Researcher: The binder covers a largely hydrophobic patch on the transcriptional regulator MraZ from Veillonellaceae, formed by helices and neighbouring loops, with charged residues around it. The design is an 81-residue helical minibinder.

The target sequence is: MFMNEYSHTIDTKGRMILPAKFREELGESFILAPGLDSCLCIYPRERWDAMIEKLQKLPFTKKDVRQLRRYLIGKSTEMECDKQGRILIPAHLRTLAKLKKNARIIGTGSTIEIWSSEVLKEQETESQPIDELAESLDMPMDFDF

The starting design is: GSSGGGGISEAEMLDLEIEMTILTLLLIFFVMKRRKLEEALATDKNLSPEQRKNAEDNLKEAIASIAKTKALMAETAEKMQ

Backbone model:
């Protein structure tokens, strides 16, 4: 169970320390993925696998499931911490979450969220419907008319 | 109060949380699809009649999928209480 909030910096290569309590709970490898609103999420491997499996069982078309898988899996990265307890956040995910130098790392129970300190401050002072937040994301979706 | 049934197990709660997470991702996906289709229909003057009809049909599908996703989320949330 992931609890508490921490603040860390992201270095010029995109590396950030992951809190020790979170590393202990995550296991050897885990998934860094786009979050639900202008953030990133870290999922334990087992939870990620269960999410992907459940997606296949929901009553949606195979086309829609394939498109979501392409976006979600295609933008996600399996990773481990280095010997110093750091993760390397890929540039495309730093751009998606508007991460600069200052990050807040938040345990939300079953997952971990990584936020830009500036974006999180805006979220606390401005309430947005999820459809407005989804529009602000730059998701590459290919479709033909 | 209600005469609630027996408690929900930790395993059942975890399954509902996983379902809620993937349903929320689907909602974001369908909302973005809807918005891109709406924008295309509103601003792209070079759509052929066939392309416009296809975009309109896909828009109807996205709207229906948003509604289905929201209904499933409401059911899942109710089970988590």

Modeller: The binder's first helix supplies most of the interface, while its second meets the target loop carrying P59 and F60. All structures and binding outcomes here come from computation, not measurement.

Researcher: What does L23M, in the binder's first helix, do?

Modeller: It is predicted to diminish binding. Leucine rests against the target's L58, whereas methionine only grazes it. The binder's I22 gains contact with the target's K54, but the flexible methionine seems a poorer fit. The starting design stays.

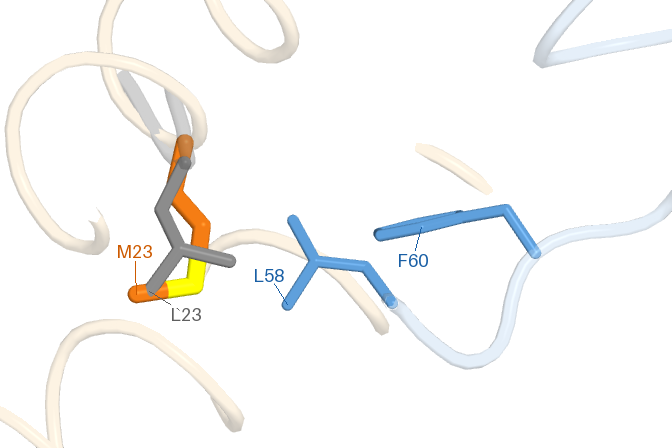
L23M beside the target's L58 and F60, with the old side chain gray, the new one orange and target residues blue. Dashes in these pictures mark polar contacts in a single prediction; the text goes by what most predictions agree on, which may be fewer bonds.

Researcher: And the same substitution one turn along, L26M?

Modeller: That is predicted to be neutral. Methionine keeps leucine's contacts with the target's L55, F60 and L68, and the binder's L23 now reaches F60. Either hydrophobic side chain appears to fill this space, so leucine is kept.

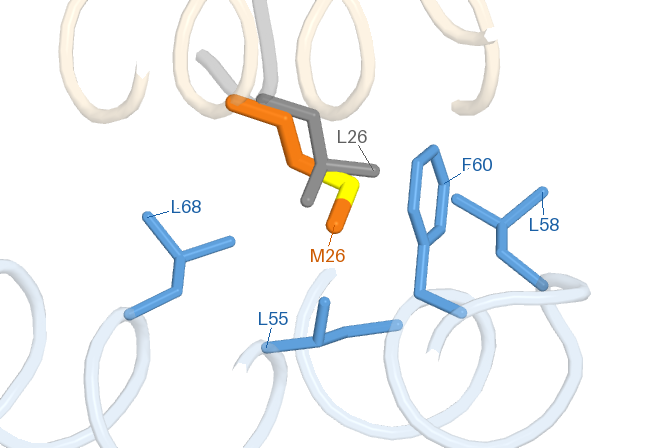
L26M with the target's L55, L58, F60 and L68.

Researcher: How about K68R, in the second helix?

Modeller: The modelled interaction is essentially unchanged. Lysine hydrogen-bonds to the backbone of the target's P59 and lies against F60. Arginine, another long, positive donor, does both and adds nonpolar contact with P59, while the binder's L37 loses the target's F145. The mutation is not adopted.

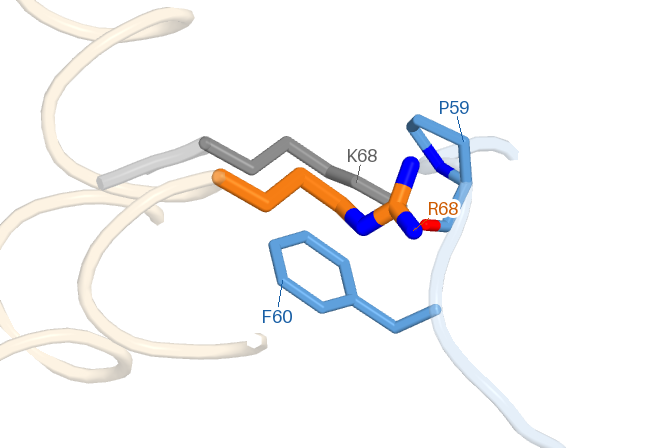
K68R with the target's P59 and F60.

Researcher: What happens with F30W, in the first helix?

Modeller: It is predicted to destabilize the complex severely. Phenylalanine sits against the target's F60 and D64, but the mutant cannot be placed reliably on the target. The larger ring may not fit, although that is only an inference. F30 stays.

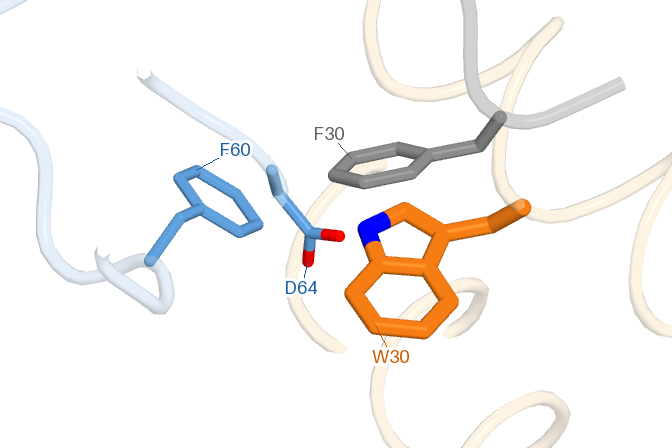
F30W with the target's F60 and D64.

Researcher: And D15L, near the start of that helix?

Modeller: The modelled interaction gets much weaker, so the mutation is dropped. Aspartate forms a salt bridge with the target's K54, which leucine cannot do. A hydrophobic group may be unwelcome at this charged edge, but the mutant's placement is too uncertain to show the cause.

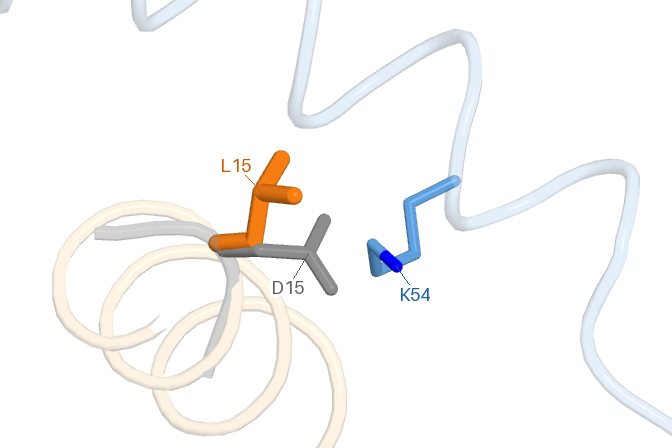
D15L laid onto the earlier design's pose, with the target's K54.

Researcher: What does removing a charge with E17Q do?

Modeller: It is predicted to be neutral. Glutamate only brushes the target's R47 and S110, and glutamine has no persistent partner, so the charge seems to contribute little here. The binder's I28 and V31 also lose the target's A134, and F29 loses M141. The starting design remains the best design so far.

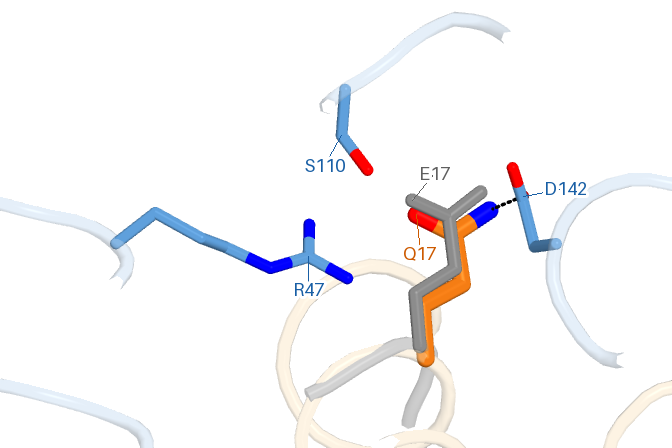
E17Q with the target's R47, S110 and D142.

Researcher: How does L23I fare?

Modeller: This mutant is predicted to destabilize the complex and is set aside. Like methionine, isoleucine makes only glancing contact with the target's L58, and the salt bridge from the binder's E19 to the target's K54 disappears. Leucine and isoleucine are isomers, which suggests that shape matters here as well as hydrophobicity.

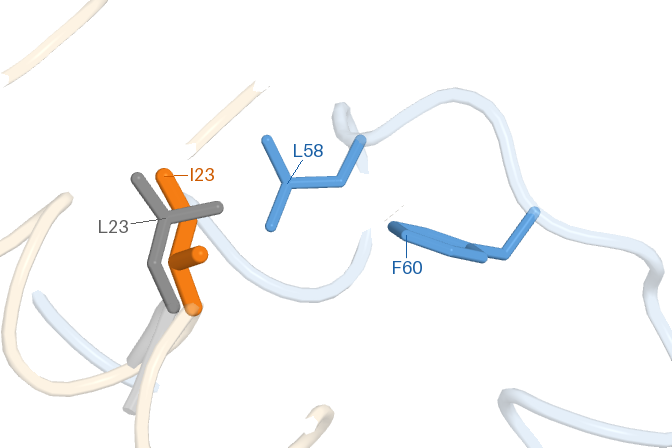
L23I with the target's L58 and F60.

Researcher: What about introducing a charge with I22R?

Modeller: Predicted binding stays about level. Isoleucine nestles against the target's L55 and L58, whereas arginine lies against F143 and F145 near the target's C-terminus, with the binder docked differently. The result therefore does not show that the original hydrophobic site accepts a charge. The mutation is not kept.

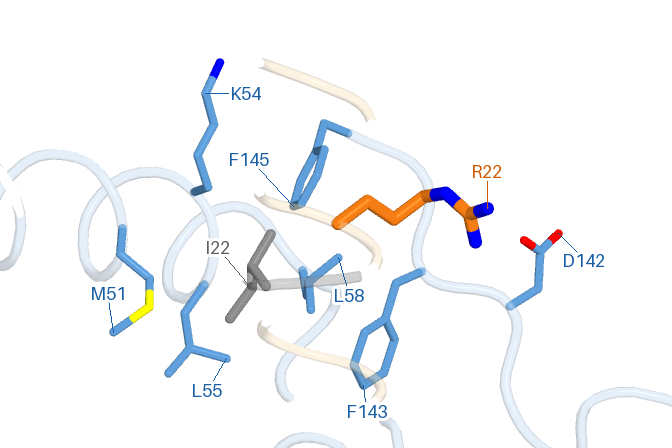
I22R with the target's M51, K54, L55, L58, D142, F143 and F145.

Researcher: And F29M, further along the first helix?

Modeller: It is predicted to boost binding. Phenylalanine contacts the target's Q67, L68 and M141, while methionine keeps Q67 and L68 and trades M141 for D64. The binder resettles, bringing its I22 against the target's K54, L23 against F60 and K68 against P59. Its L26 loses L55, and I28 and V31 lose A134. A slimmer hydrophobic side chain may let the helix seat better. This mutant becomes the best design so far.

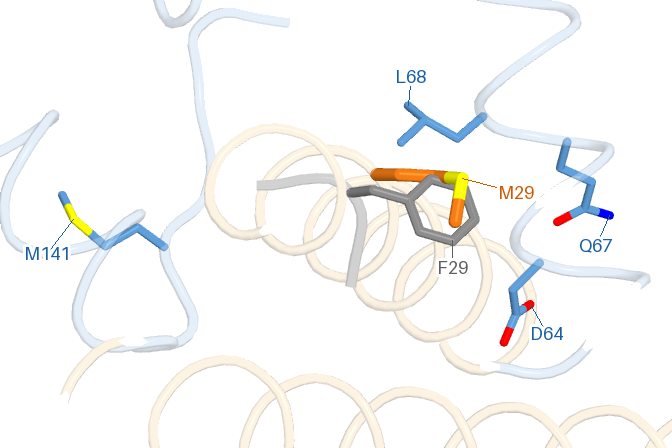
F29M with the target's D64, Q67, L68 and M141.

Researcher: With M29 in place, what does T21V do?

Modeller: The modelled interaction gets weaker. In the best design so far, threonine hydrogen-bonds to the target's R47. Valine is similar in size but lacks the hydroxyl, and it only skims the target's L36, Y43 and M51. The binder moves, and its I18 loses the target's A50. The missing hydrogen bond is a plausible cause, and T21 is retained.

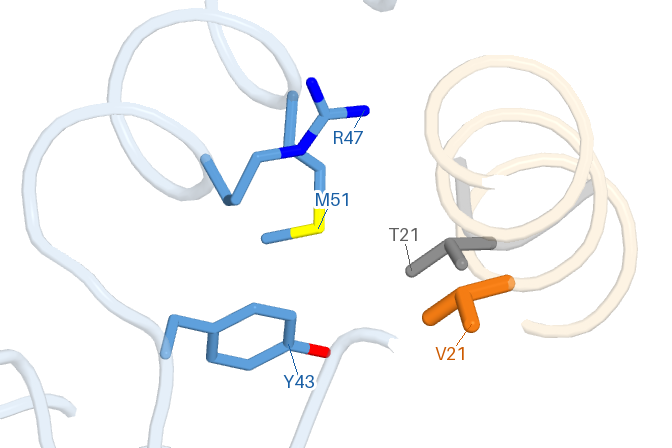
T21V with the target's Y43, R47 and M51.

Researcher: What about L72P, in the binder's second helix?

Modeller: It is predicted to be deleterious. Leucine covers the target's P59 and F60, whereas proline makes no lasting contact. Lacking a backbone amide hydrogen, proline may also disturb the helix. As the binder repositions, its E17 gains a hydrogen bond to the target's S110, but E19 loses its K54 salt bridge and L58 contact. Leucine stays.

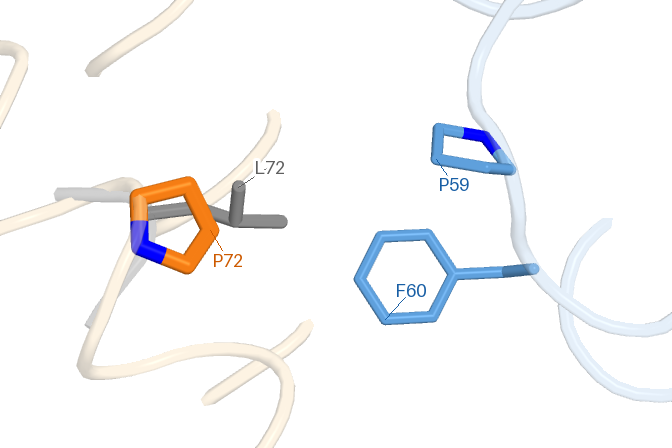
L72P with the target's P59 and F60.

Researcher: How does L23E compare with the best design so far?

Modeller: It is predicted to diminish binding and is discarded. Leucine now leans on the target's F60, while glutamate loses that contact and scarcely reaches L58 as the binder shifts. A carboxylate probably suits this nonpolar spot poorly. Together with the methionine and isoleucine results, this points to a preference for leucine's particular fit.

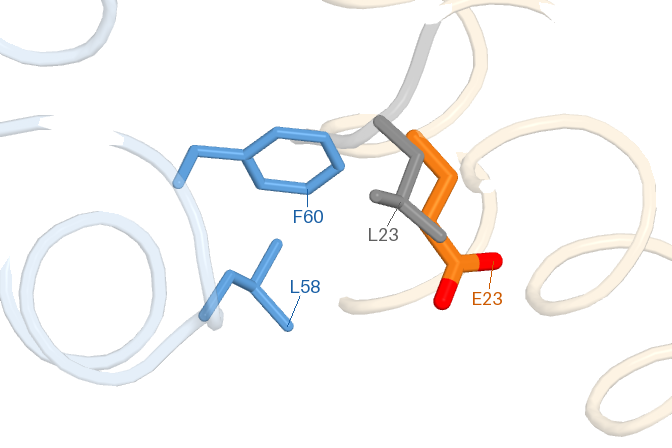
L23E with the target's L58 and F60.

Researcher: And D15E, which keeps the negative charge?

Modeller: That is predicted to be neutral, so aspartate is kept. Glutamate does not maintain the salt bridge to the target's K54, and a shift returns the binder's L26 to the target's L55. The bridge alone thus seems insufficient to explain the D15L result. An acidic or polar character may matter more than that particular pairing.

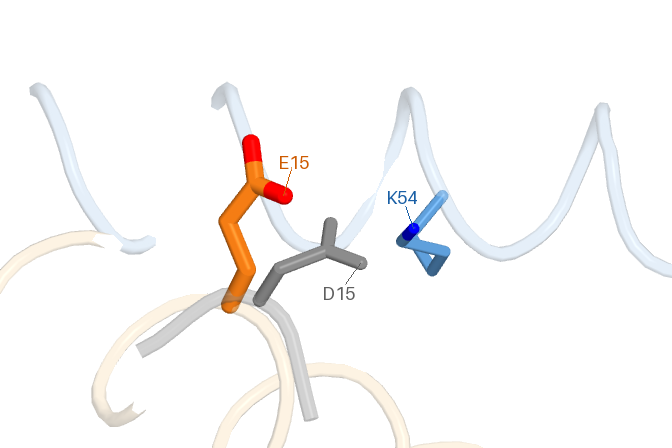
D15E with the target's K54.

Researcher: What does reversing a charge with K68E do?

Modeller: It is predicted to destabilize the complex greatly. The binder's lysine touches the target's P59 and hydrogen-bonds to its backbone, but glutamate has no stable partner. The binder slides, and its I28 picks up the target's I130, L133 and A134. Since arginine is tolerated, this position probably needs a long, positive side chain that can donate to a backbone carbonyl. K68 remains.

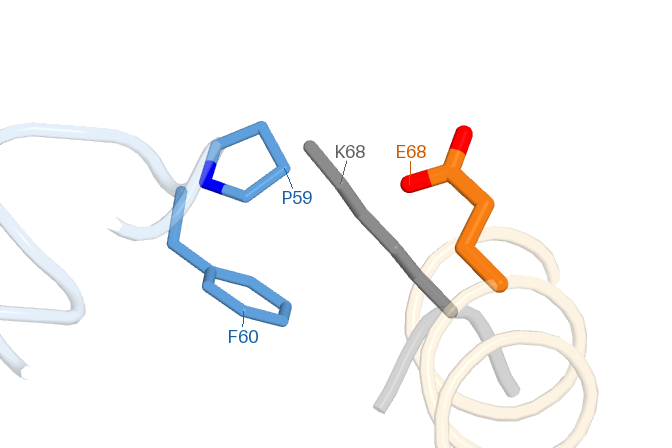
K68E with the target's P59 and F60.

Researcher: What about M29Q?

Modeller: The modelled interaction weakens. Methionine lies against the target's D64, Q67 and L68. In a shifted arrangement, glutamine hydrogen-bonds to the backbone of D64 and L68 and touches Q67, L68 and M139, while the binder's I28 gains the target's I130, A134 and L137. These added contacts do not explain the decline. Perhaps burying an amide costs more than its hydrogen bonds repay. Methionine is retained.

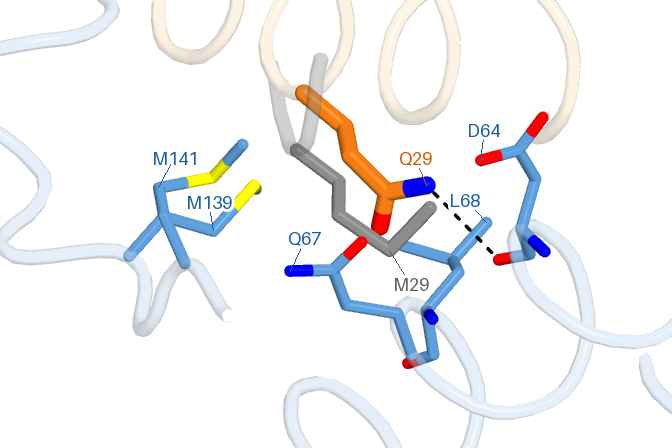
M29Q with the target's D64, Q67, L68, M139 and M141.

Researcher: How does L26F fare?

Modeller: The mutation is predicted to be deleterious. Leucine contacts the target's F60 and L68, while phenylalanine keeps L68 but exchanges F60 for L58, D64 and V65. The binder's E19 and I22 both lose L58, and E19 loses its salt bridge to the target's K54. Given that methionine is tolerated, the rigid ring probably nudges the helix out of place. L26 stays.

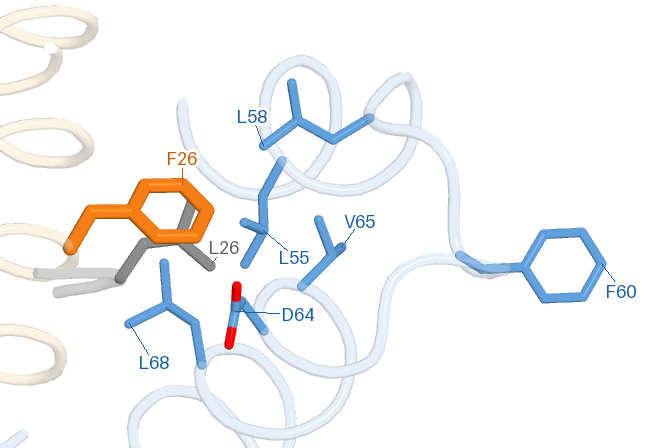
L26F with the target's L55, L58, F60, D64, V65 and L68.

Researcher: And I22L?

Modeller: It is predicted to stabilize the complex, and the mutation is carried forward. Leucine touches the same target residues as isoleucine: M51, K54, L55 and L58. The binder adjusts, so that its E17 hydrogen-bonds to the target's S110 and its K68 meets F60, while I18 loses A50. Residue 22's partners alone do not explain the gain, but leucine's branching and greater helix propensity may help.

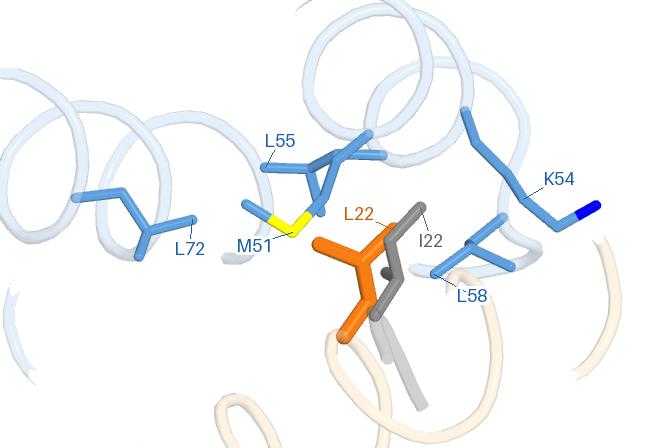
I22L with the target's M51, K54, L55, L58 and L72.

Researcher: Which design is best overall?

Modeller: The one combining F29M and I22L. It is predicted to bind far better than the starting design, and its interface is modelled with confidence.

Its sequence is: GSSGGGGISEAEMLDLEIEMTLLTLLLIMFVMKRRKLEEALATDKNLSPEQRKNAEDNLKEAIASIAKTKALMAETAEKMQ

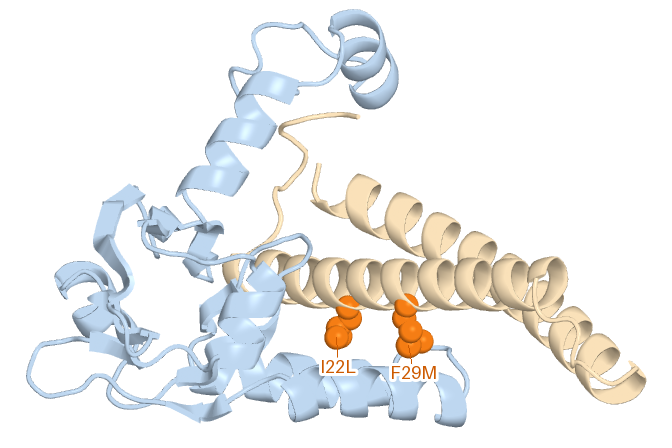
The whole final complex, with the target pale blue, the binder pale orange and the side chains that differ from the start as orange spheres.

Researcher: So what does this target want from a binder?

Modeller: The predictions favor a helix with a well-fitted, mostly aliphatic face. The binder's I18, L22, L23, L25 and L26 cover the target's L36, M51, L55, L58, F60, L68 and L72. Leucine is preferred at binder positions 22 and 23, and leucine or methionine suits 26. Methionine does best at 29, against the target's D64, Q67 and L68, and phenylalanine suits 30, beside F60. From the second helix, the target's P59 and F60 favor lysine or arginine at 68 and leucine at 72.

Around that core, the predictions favor an acidic residue at 15 and threonine at 21, though threonine's hydrogen bond to the target's R47 is absent from the final model. In that model the binder's D15 and E19 pair with the target's K54, and K33 pairs with D64.

They argue against bulkier rings at 26 and 30, acids at 23 and 68, methionine or isoleucine at 23, glutamine at 29, leucine at 15, valine at 21 and proline at 72. Extra contacts with the target's C-terminal stretch bring no consistent predicted benefit, so the fit around the target's L58, F60 and L68 appears to matter more.